A protein surface that mixes oily side chains with charged ones poses a double problem: a binder has to cover the first kind without cutting the second off from water or a suitable partner. The site considered here, on a bacterial DUF1330 domain-containing protein, is such a surface, and the binder is a nanobody. All structures and binding effects below are computational predictions, with no experimental measurement behind them.

Target sequence: MNGLLSMTETKKGYLIILFQSINNMEKFEAYRQLAAPVLENCGARFLTRGMPEKTYEHGQSERVVLLEFDSVAAAISLYESPAYQESLKALGDGAVRDVRIVAGY

Starting nanobody, numbered sequentially rather than by an antibody scheme: QVQLQESGGGLVQAGGSLRLSCAASGTEFPIYNMGWYRQAPGKEREFVATINNRGKTAYADSVKGRFTISRDNAKNTVYLQMNSLKPEDTAVYYCAVFDLTPTGKLYWGQGTQVTVSS

This is the structural model for those sequences.
């Protein structure tokens, strides 16, 4: 049963945005205004968007965003889209982020 | 309506210190980030420092090592300790707060003048 279901399911893609610093709130707001509609209209689901409740080891006390996509390809397509890239130009040096895309099971 | 009240500006000789304060009131949302910006005559407003609600800070390169931002979450108040002041620090200093909710925005104070004489 599990093997058959696994063969018919598409693995999800996860876009993980770990902020290391928000260096300029004005640039971050400009990014948000451009990026929010792109992220909200791309078919992804926000799984978390906020501040850590707890941090360990090298964990940063900074904003975390986790988005679930129907596939890794969809997550990559969103990040590389002209609209999202325009939002990154507005962000500029306003934040430092560790951004990763990984497959789900 | 969010209101920001800055205080602590003034005239000081080069090498001196000032401490700015900014209290936020009228908010119905948590304030996650607070910060300071400045605008010198004839220049664009520039970032100075920011602090999140967990105490993580960031500074402009021009002020690192001289300025220290801190906050008191119980009072919704942010502070800027400015040491080793230089004439180029002369500006109107603006308090800013940012609500990180999906509908939140950046709110600005009225500004306080800092003048550093040589």

The nanobody's framework and CDR3 meet the target helix that carries Met25, Glu26, Phe28, Glu29 and Arg32. Its CDR2 lies against neighbouring strand and loop residues, including the target's Gln20, Met51 and Glu62. Mutations always refer to the nanobody, and each variant is made from the running best and compared with it.

The first variant combines Gly104Pro and Leu106Glu in CDR3. Gly104 only grazes the target's Arg32, while Leu106 rests against the target's Met25 and Glu26 and hydrogen-bonds through its backbone to Glu29. Predicted binding is reduced, and no reliable bound arrangement emerges. A carboxylate beside two target glutamates is a plausible cause, although proline could also strain the loop.

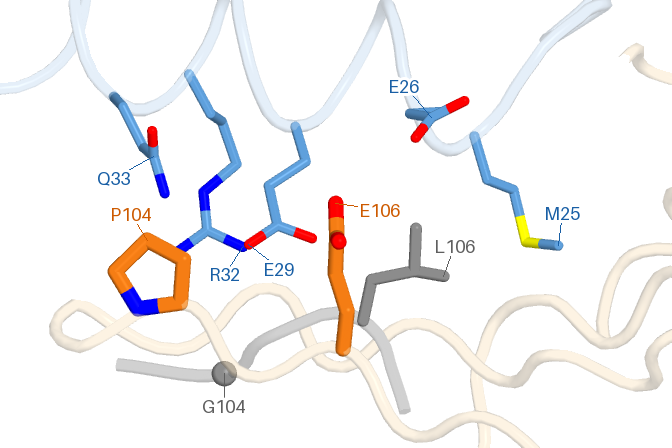
Gly104Pro and Leu106Glu, overlaid on the earlier pose near target Met25, Glu26, Glu29 and Arg32, with old side chains gray, new ones orange and target residues blue. These views use one predicted model apiece and draw its polar contacts as dashes; the text follows the consensus of the predictions, so the two can differ.

Arg54Thr and Leu106His come next. Arg54, in CDR2, lies against the target's Met51 and hydrogen-bonds to the backbone of its Pro52; Leu106 sits on the target helix as before. The pair reduces predicted binding and leaves the pose uncertain. Threonine probably lacks arginine's reach, and histidine is a more polar cover for methionine, but their effects cannot be separated.

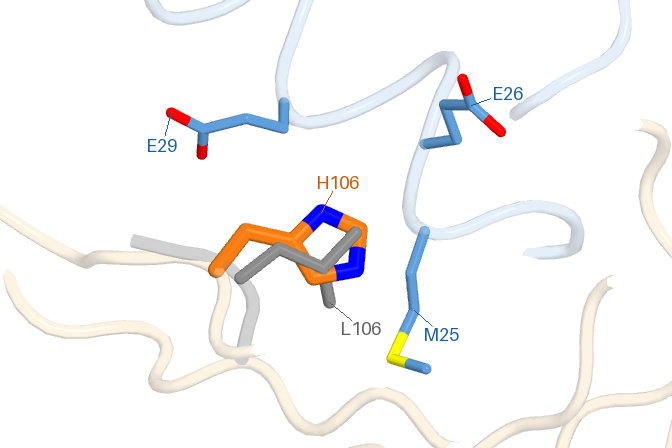
Leu106His beside target Met25, Glu26 and Glu29.

Another variant pairs Ala58Tyr with Pro102Arg. Ala58 touches the target's Asn23, and the backbone of Pro102 hydrogen-bonds to the target's Arg32. Predicted binding is essentially unchanged, so the starting design remains the running best. Tyr58 still meets Asn23, while Arg102 only brushes the target's Arg49, and the backbone bond to Arg32 now comes from the nanobody's Thr103. The mutations may each matter little here, or they may offset one another.

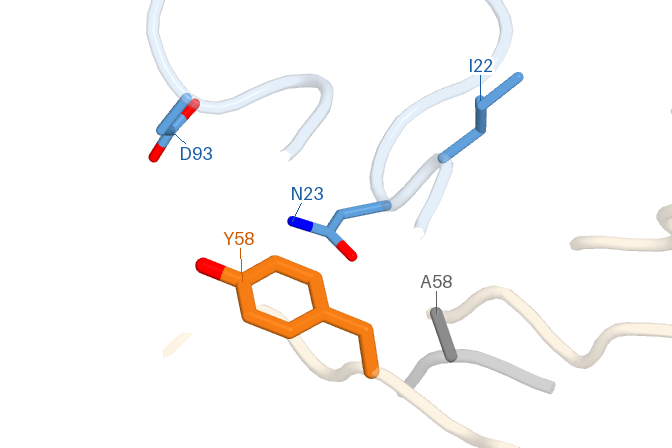
Ala58Tyr near target Ile22, Asn23 and Asp93.

Phe98Leu replaces a CDR3 ring that lies across the target's Met25, Phe28, Glu29 and Arg32. This improves predicted binding, and the variant becomes the running best. Leu98 keeps Met25 and Phe28, reaches the target's Ile22 and leaves the charged residues behind. CDR2 adjusts too, with Asn52 gaining a hydrogen bond to the target's Glu62 while several other bonds drop away. A smaller aliphatic group may fit the nonpolar patch without crowding its charged rim.

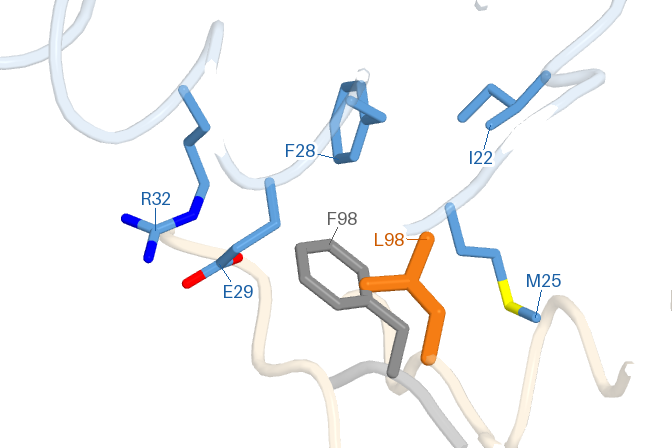
Phe98Leu among target Ile22, Met25, Phe28, Glu29 and Arg32.

Leu106Ser is tested alone, at a point when the leucine contacts the target's Met25 and Glu29. Predicted binding is sharply reduced, and the nanobody has no dependable placement. Serine is probably too short and polar to cover Met25. Glutamate and histidine were also unfavourable here, albeit alongside other mutations, which is consistent with a need for nonpolar bulk.

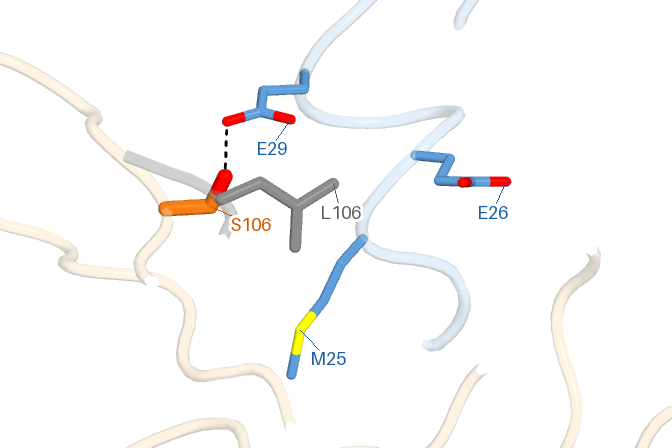
Leu106Ser beside target Met25, Glu26 and Glu29.

In CDR1, Tyr32His is combined with Gly35Ile. Tyr32 now rests on the target's Ile22 and Met51 and hydrogen-bonds to its Glu62, whereas Gly35 makes only glancing contact with the target's Met25. A large reduction in predicted binding follows, with no trustworthy pose. Histidine may fail to span the tyrosine's contacts, or isoleucine may not fit where there was no side chain.

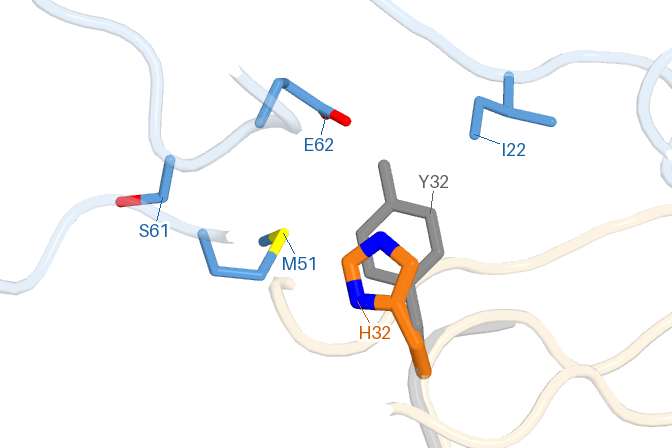
Tyr32His, overlaid on the earlier pose near target Ile22, Met51, Ser61 and Glu62.

Leu98Ile swaps one isomer for another at a position touching the target's Ile22, Met25 and Phe28. Predicted binding is improved, and Ile98 is carried forward. It keeps Met25 and Phe28 but gives up Ile22, while the backbone of the adjacent Asp99 gains a hydrogen bond to the target's Arg32. Since the side chain itself adds no contact, the benefit may come from branching near the backbone, which could help set the shape of CDR3.

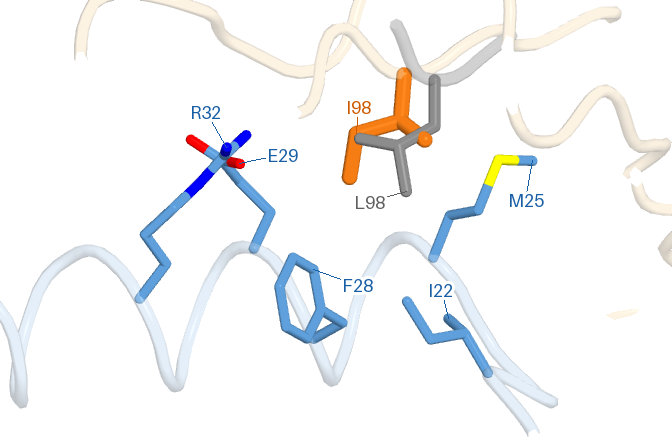
Leu98Ile among target Ile22, Met25, Phe28, Glu29 and Arg32.

Asn33Leu and Leu106Met are introduced together. Asn33 touches the target's Met25 and hydrogen-bonds to the backbone of its Ile22, and Leu106 lies along the target's Met25, Glu26 and Glu29. The result is improved predicted binding, and both mutations join the running best. Leu33 trades the hydrogen bond for nonpolar contact with Ile22, Met25 and Phe28, while Met106 keeps the leucine's partners. The nanobody's Tyr32 also settles against the target's Phe28, Glu62 and Arg63, as Ile98 and Leu100 leave Phe28. Fuller coverage of the oily patch by CDR1 is a reasonable explanation, but neither mutation is tested alone.

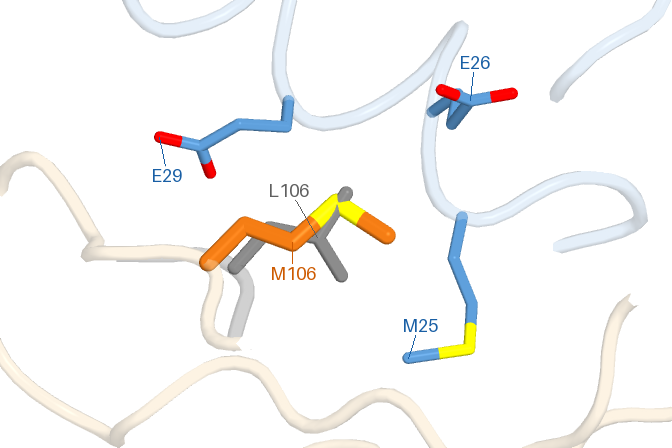
Leu106Met beside target Met25, Glu26 and Glu29.

Arg54Glu reverses the charge of a residue that lies along the target's Met51 and Ser61 and bonds to the backbone of its Pro52. Predicted binding is greatly reduced. Of those partners, Glu54 retains only Ser61. Glutamate is shorter and cannot donate a hydrogen bond to a backbone carbonyl, and its charge may be unwelcome near the target's Glu62.

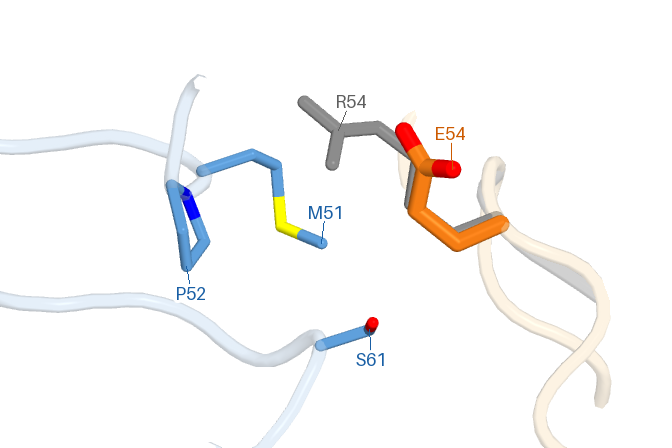
Arg54Glu near target Met51, Pro52 and Ser61.

Leu33Arg is then paired with Asn52Tyr. Leu33 covers the target's Ile22, Met25 and Phe28, and Asn52 hydrogen-bonds to the target's Glu62 and the backbone of its Ser61. Together they strongly reduce predicted binding, and no convincing complex is modelled. Either could be responsible: arginine would put a charge on the oily patch, and tyrosine would bring a large ring into a compact polar contact.

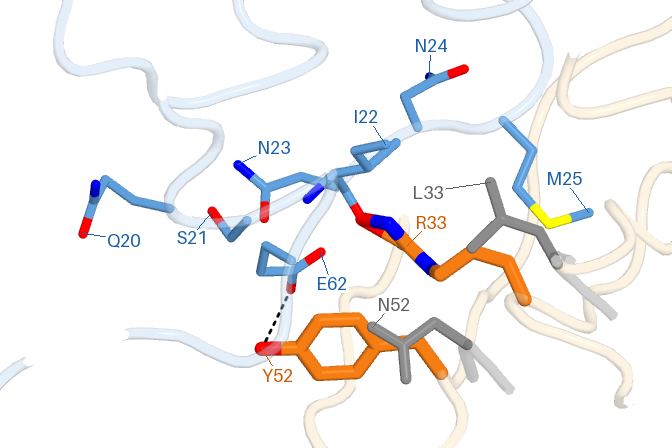
Leu33Arg and Asn52Tyr near target Ser21, Ile22, Met25 and Glu62.

Thr50Arg lengthens a small CDR2 side chain that touches the target's Met25. Predicted binding is much reduced. Yet Arg50 looks well connected, contacting Ile22 and Met25, bonding to the Ile22 backbone and forming a salt bridge with the target's Glu62. Meanwhile, the nanobody's Tyr32 loses its hold on Glu62 and Arg63. The larger residue seems to gain contacts at the expense of a valuable neighbour.

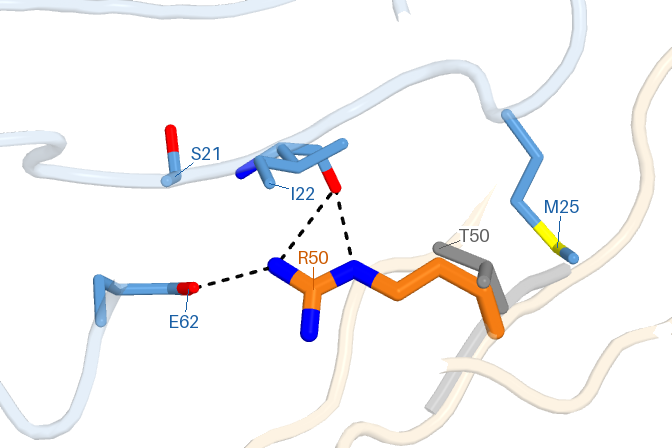
Thr50Arg near target Ser21, Ile22, Met25 and Glu62.

Arg54Phe comes with Thr101Ile. Arg54 has its contacts with the target's Met51, Ser61 and Pro52, and Thr101 bonds through its backbone to the target's Arg32. Predicted binding is reduced by a wide margin. Ile101 preserves the backbone bond, and Phe54 still meets Met51 and Ser61 but cannot bond to Pro52. That loss echoes Arg54Glu and suggests that a long hydrogen-bond donor matters here, though Ile101 may share responsibility.

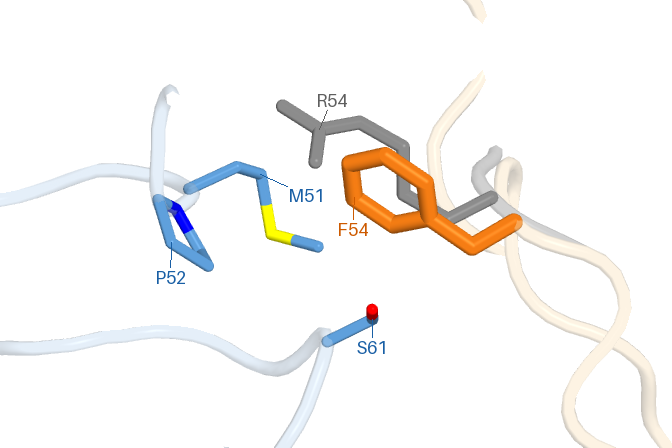
Arg54Phe near target Met51, Pro52 and Ser61.

Asn53Arg alters a CDR2 residue that just skims the target's Met51. The variant shows a steep reduction in predicted binding. Arg53 finds no lasting partner, and the nanobody's Lys56 slips off the target's Ser21, while Gly104 gains a backbone bond to the target's Arg32. These small shifts do not explain so large an effect; the asparagine may help shape its loop.

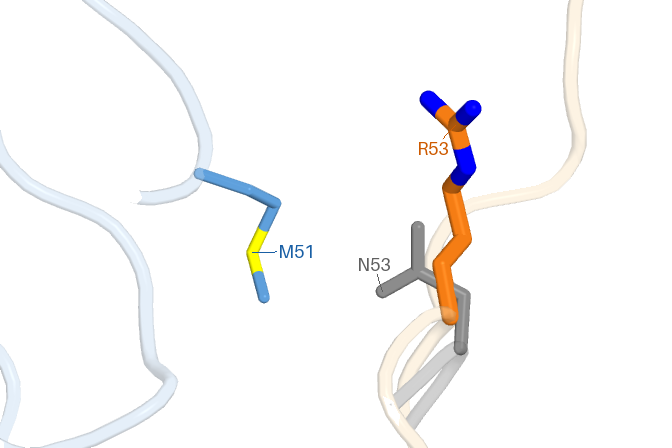
Asn53Arg near target Met51.

Val97Trp and Gly104Asn both enlarge CDR3 residues with only faint contacts, Val97 to the target's Met25 and Gly104 to its Glu29 and Arg32. Predicted binding is reduced. Trp97 still hardly reaches Met25, while Asn104 hydrogen-bonds to the target's Arg63 and, through its backbone, to Arg32. The pose shifts, taking the nanobody's Tyr32 and Leu33 off the target's Phe28. The new polar bonds apparently do not repay that lost packing, and either mutation could drive the shift.

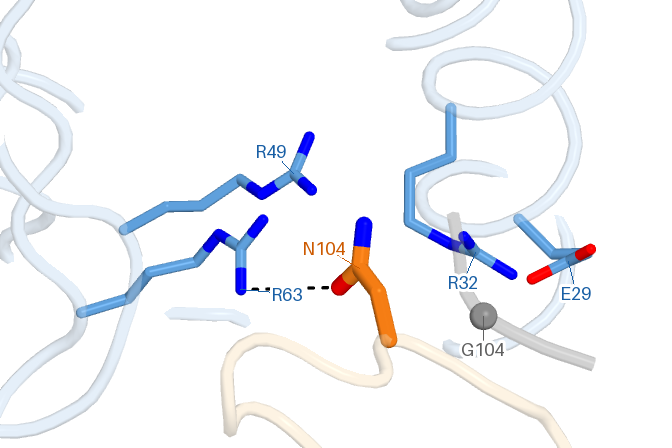
Gly104Asn near target Glu29, Arg32, Arg49 and Arg63.

Pro102Arg returns, this time alone. In the running best, the proline touches the target's Arg49 and bonds through its backbone to the target's Arg32. Predicted binding is heavily reduced. The backbone of Arg102 bonds instead to the target's Arg49 and Arg63, and the nanobody's Ile98 and Leu100 replace Tyr32 and Leu33 on the target's Phe28. Losing proline's rigidity may disturb the CDR1 packing that arose with Asn33Leu and Leu106Met. That would fit the earlier neutral result, although Ala58Tyr could also have masked a cost.

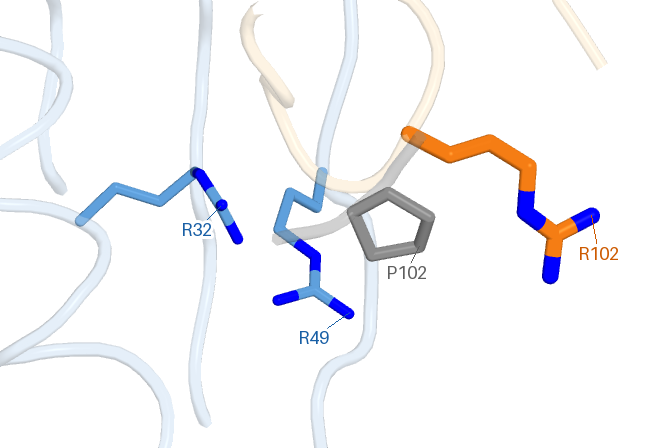
Pro102Arg near target Arg32 and Arg49.

Ala96Leu adds bulk at the base of CDR3, where alanine is only just within reach of the target's Met25. This markedly reduces predicted binding and leaves no credible pose. With no new contacts to inspect, one possibility is that leucine crowds the nanobody's own structure.

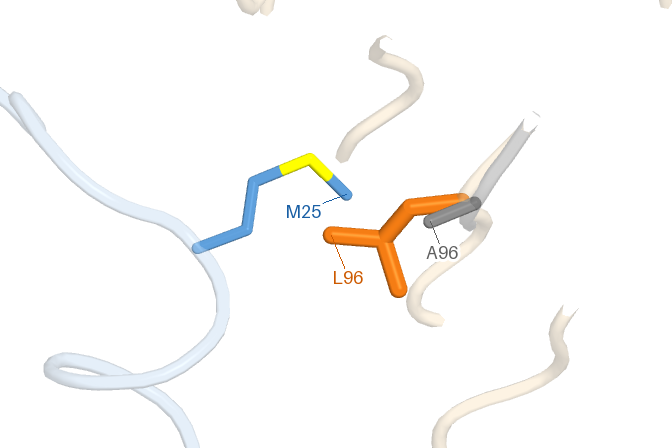
Ala96Leu, overlaid on the earlier pose near target Met25.

Thr50Tyr puts a ring in place of the threonine that touches the target's Met25. Predicted binding is substantially reduced. Tyr50 contacts Ile22 and Met25 and hydrogen-bonds to the target's Glu62 and the Ile22 backbone. However, the nanobody's Tyr32 no longer lies against Glu62 and Arg63, and its Phe47 leaves the target's Asn23. Because arginine unsettled Tyr32 similarly, size is a likelier problem at this position than charge.

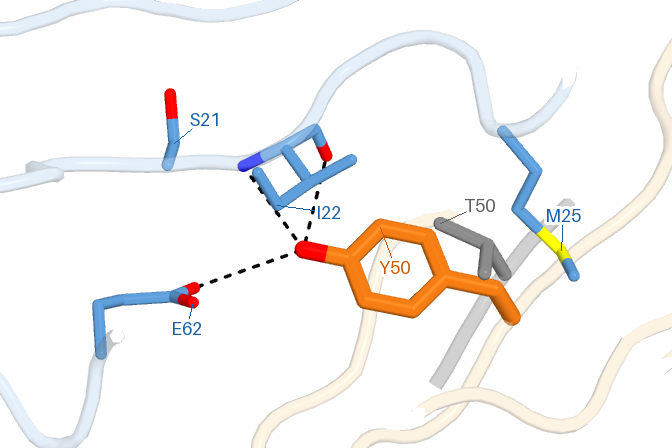
Thr50Tyr near target Ser21, Ile22, Met25 and Glu62.

The best design overall carries Asn33Leu, Phe98Ile and Leu106Met. Its predicted binding is greatly improved over the start, and its interface is modelled with confidence.

Final sequence: QVQLQESGGGLVQAGGSLRLSCAASGTEFPIYLMGWYRQAPGKEREFVATINNRGKTAYADSVKGRFTISRDNAKNTVYLQMNSLKPEDTAVYYCAVIDLTPTGKMYWGQGTQVTVSS

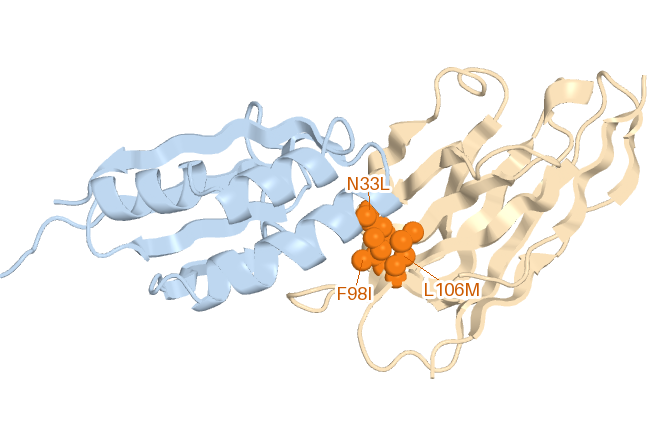
The whole final complex, with the target pale blue, the nanobody pale orange and the side chains that differ from the start as orange spheres.

For this target, the predictions favor moderately sized nonpolar side chains around its Ile22, Met25 and Phe28. On the nanobody, that means isoleucine ahead of leucine or phenylalanine at 98, leucine or methionine at 106, and probably leucine at 33, with Tyr32 bridging to the target's Met51, Glu62 and Arg63.

Around that centre, the models favor keeping the polar partners. The nanobody's Arg54 reaches the target's Pro52 backbone, Asn52 bonds to the target's Ser61 and Glu62, and the backbones of Thr101 and Pro102 hold the target's Arg32. Lys56 bonds to the target's Gln20 and Gln60, while framework residues Tyr37 and Arg45 engage its Asn24 and Glu26, though none of these three was varied.

The predictions disfavor small or polar residues at nanobody position 106, bulk at 50 or 96, an acid at 54, and arginine at 53 or, in the final design, at 102. Above all, they discourage adding hydrogen bonds or salt bridges at the cost of the packing that Tyr32 and Leu33 already provide.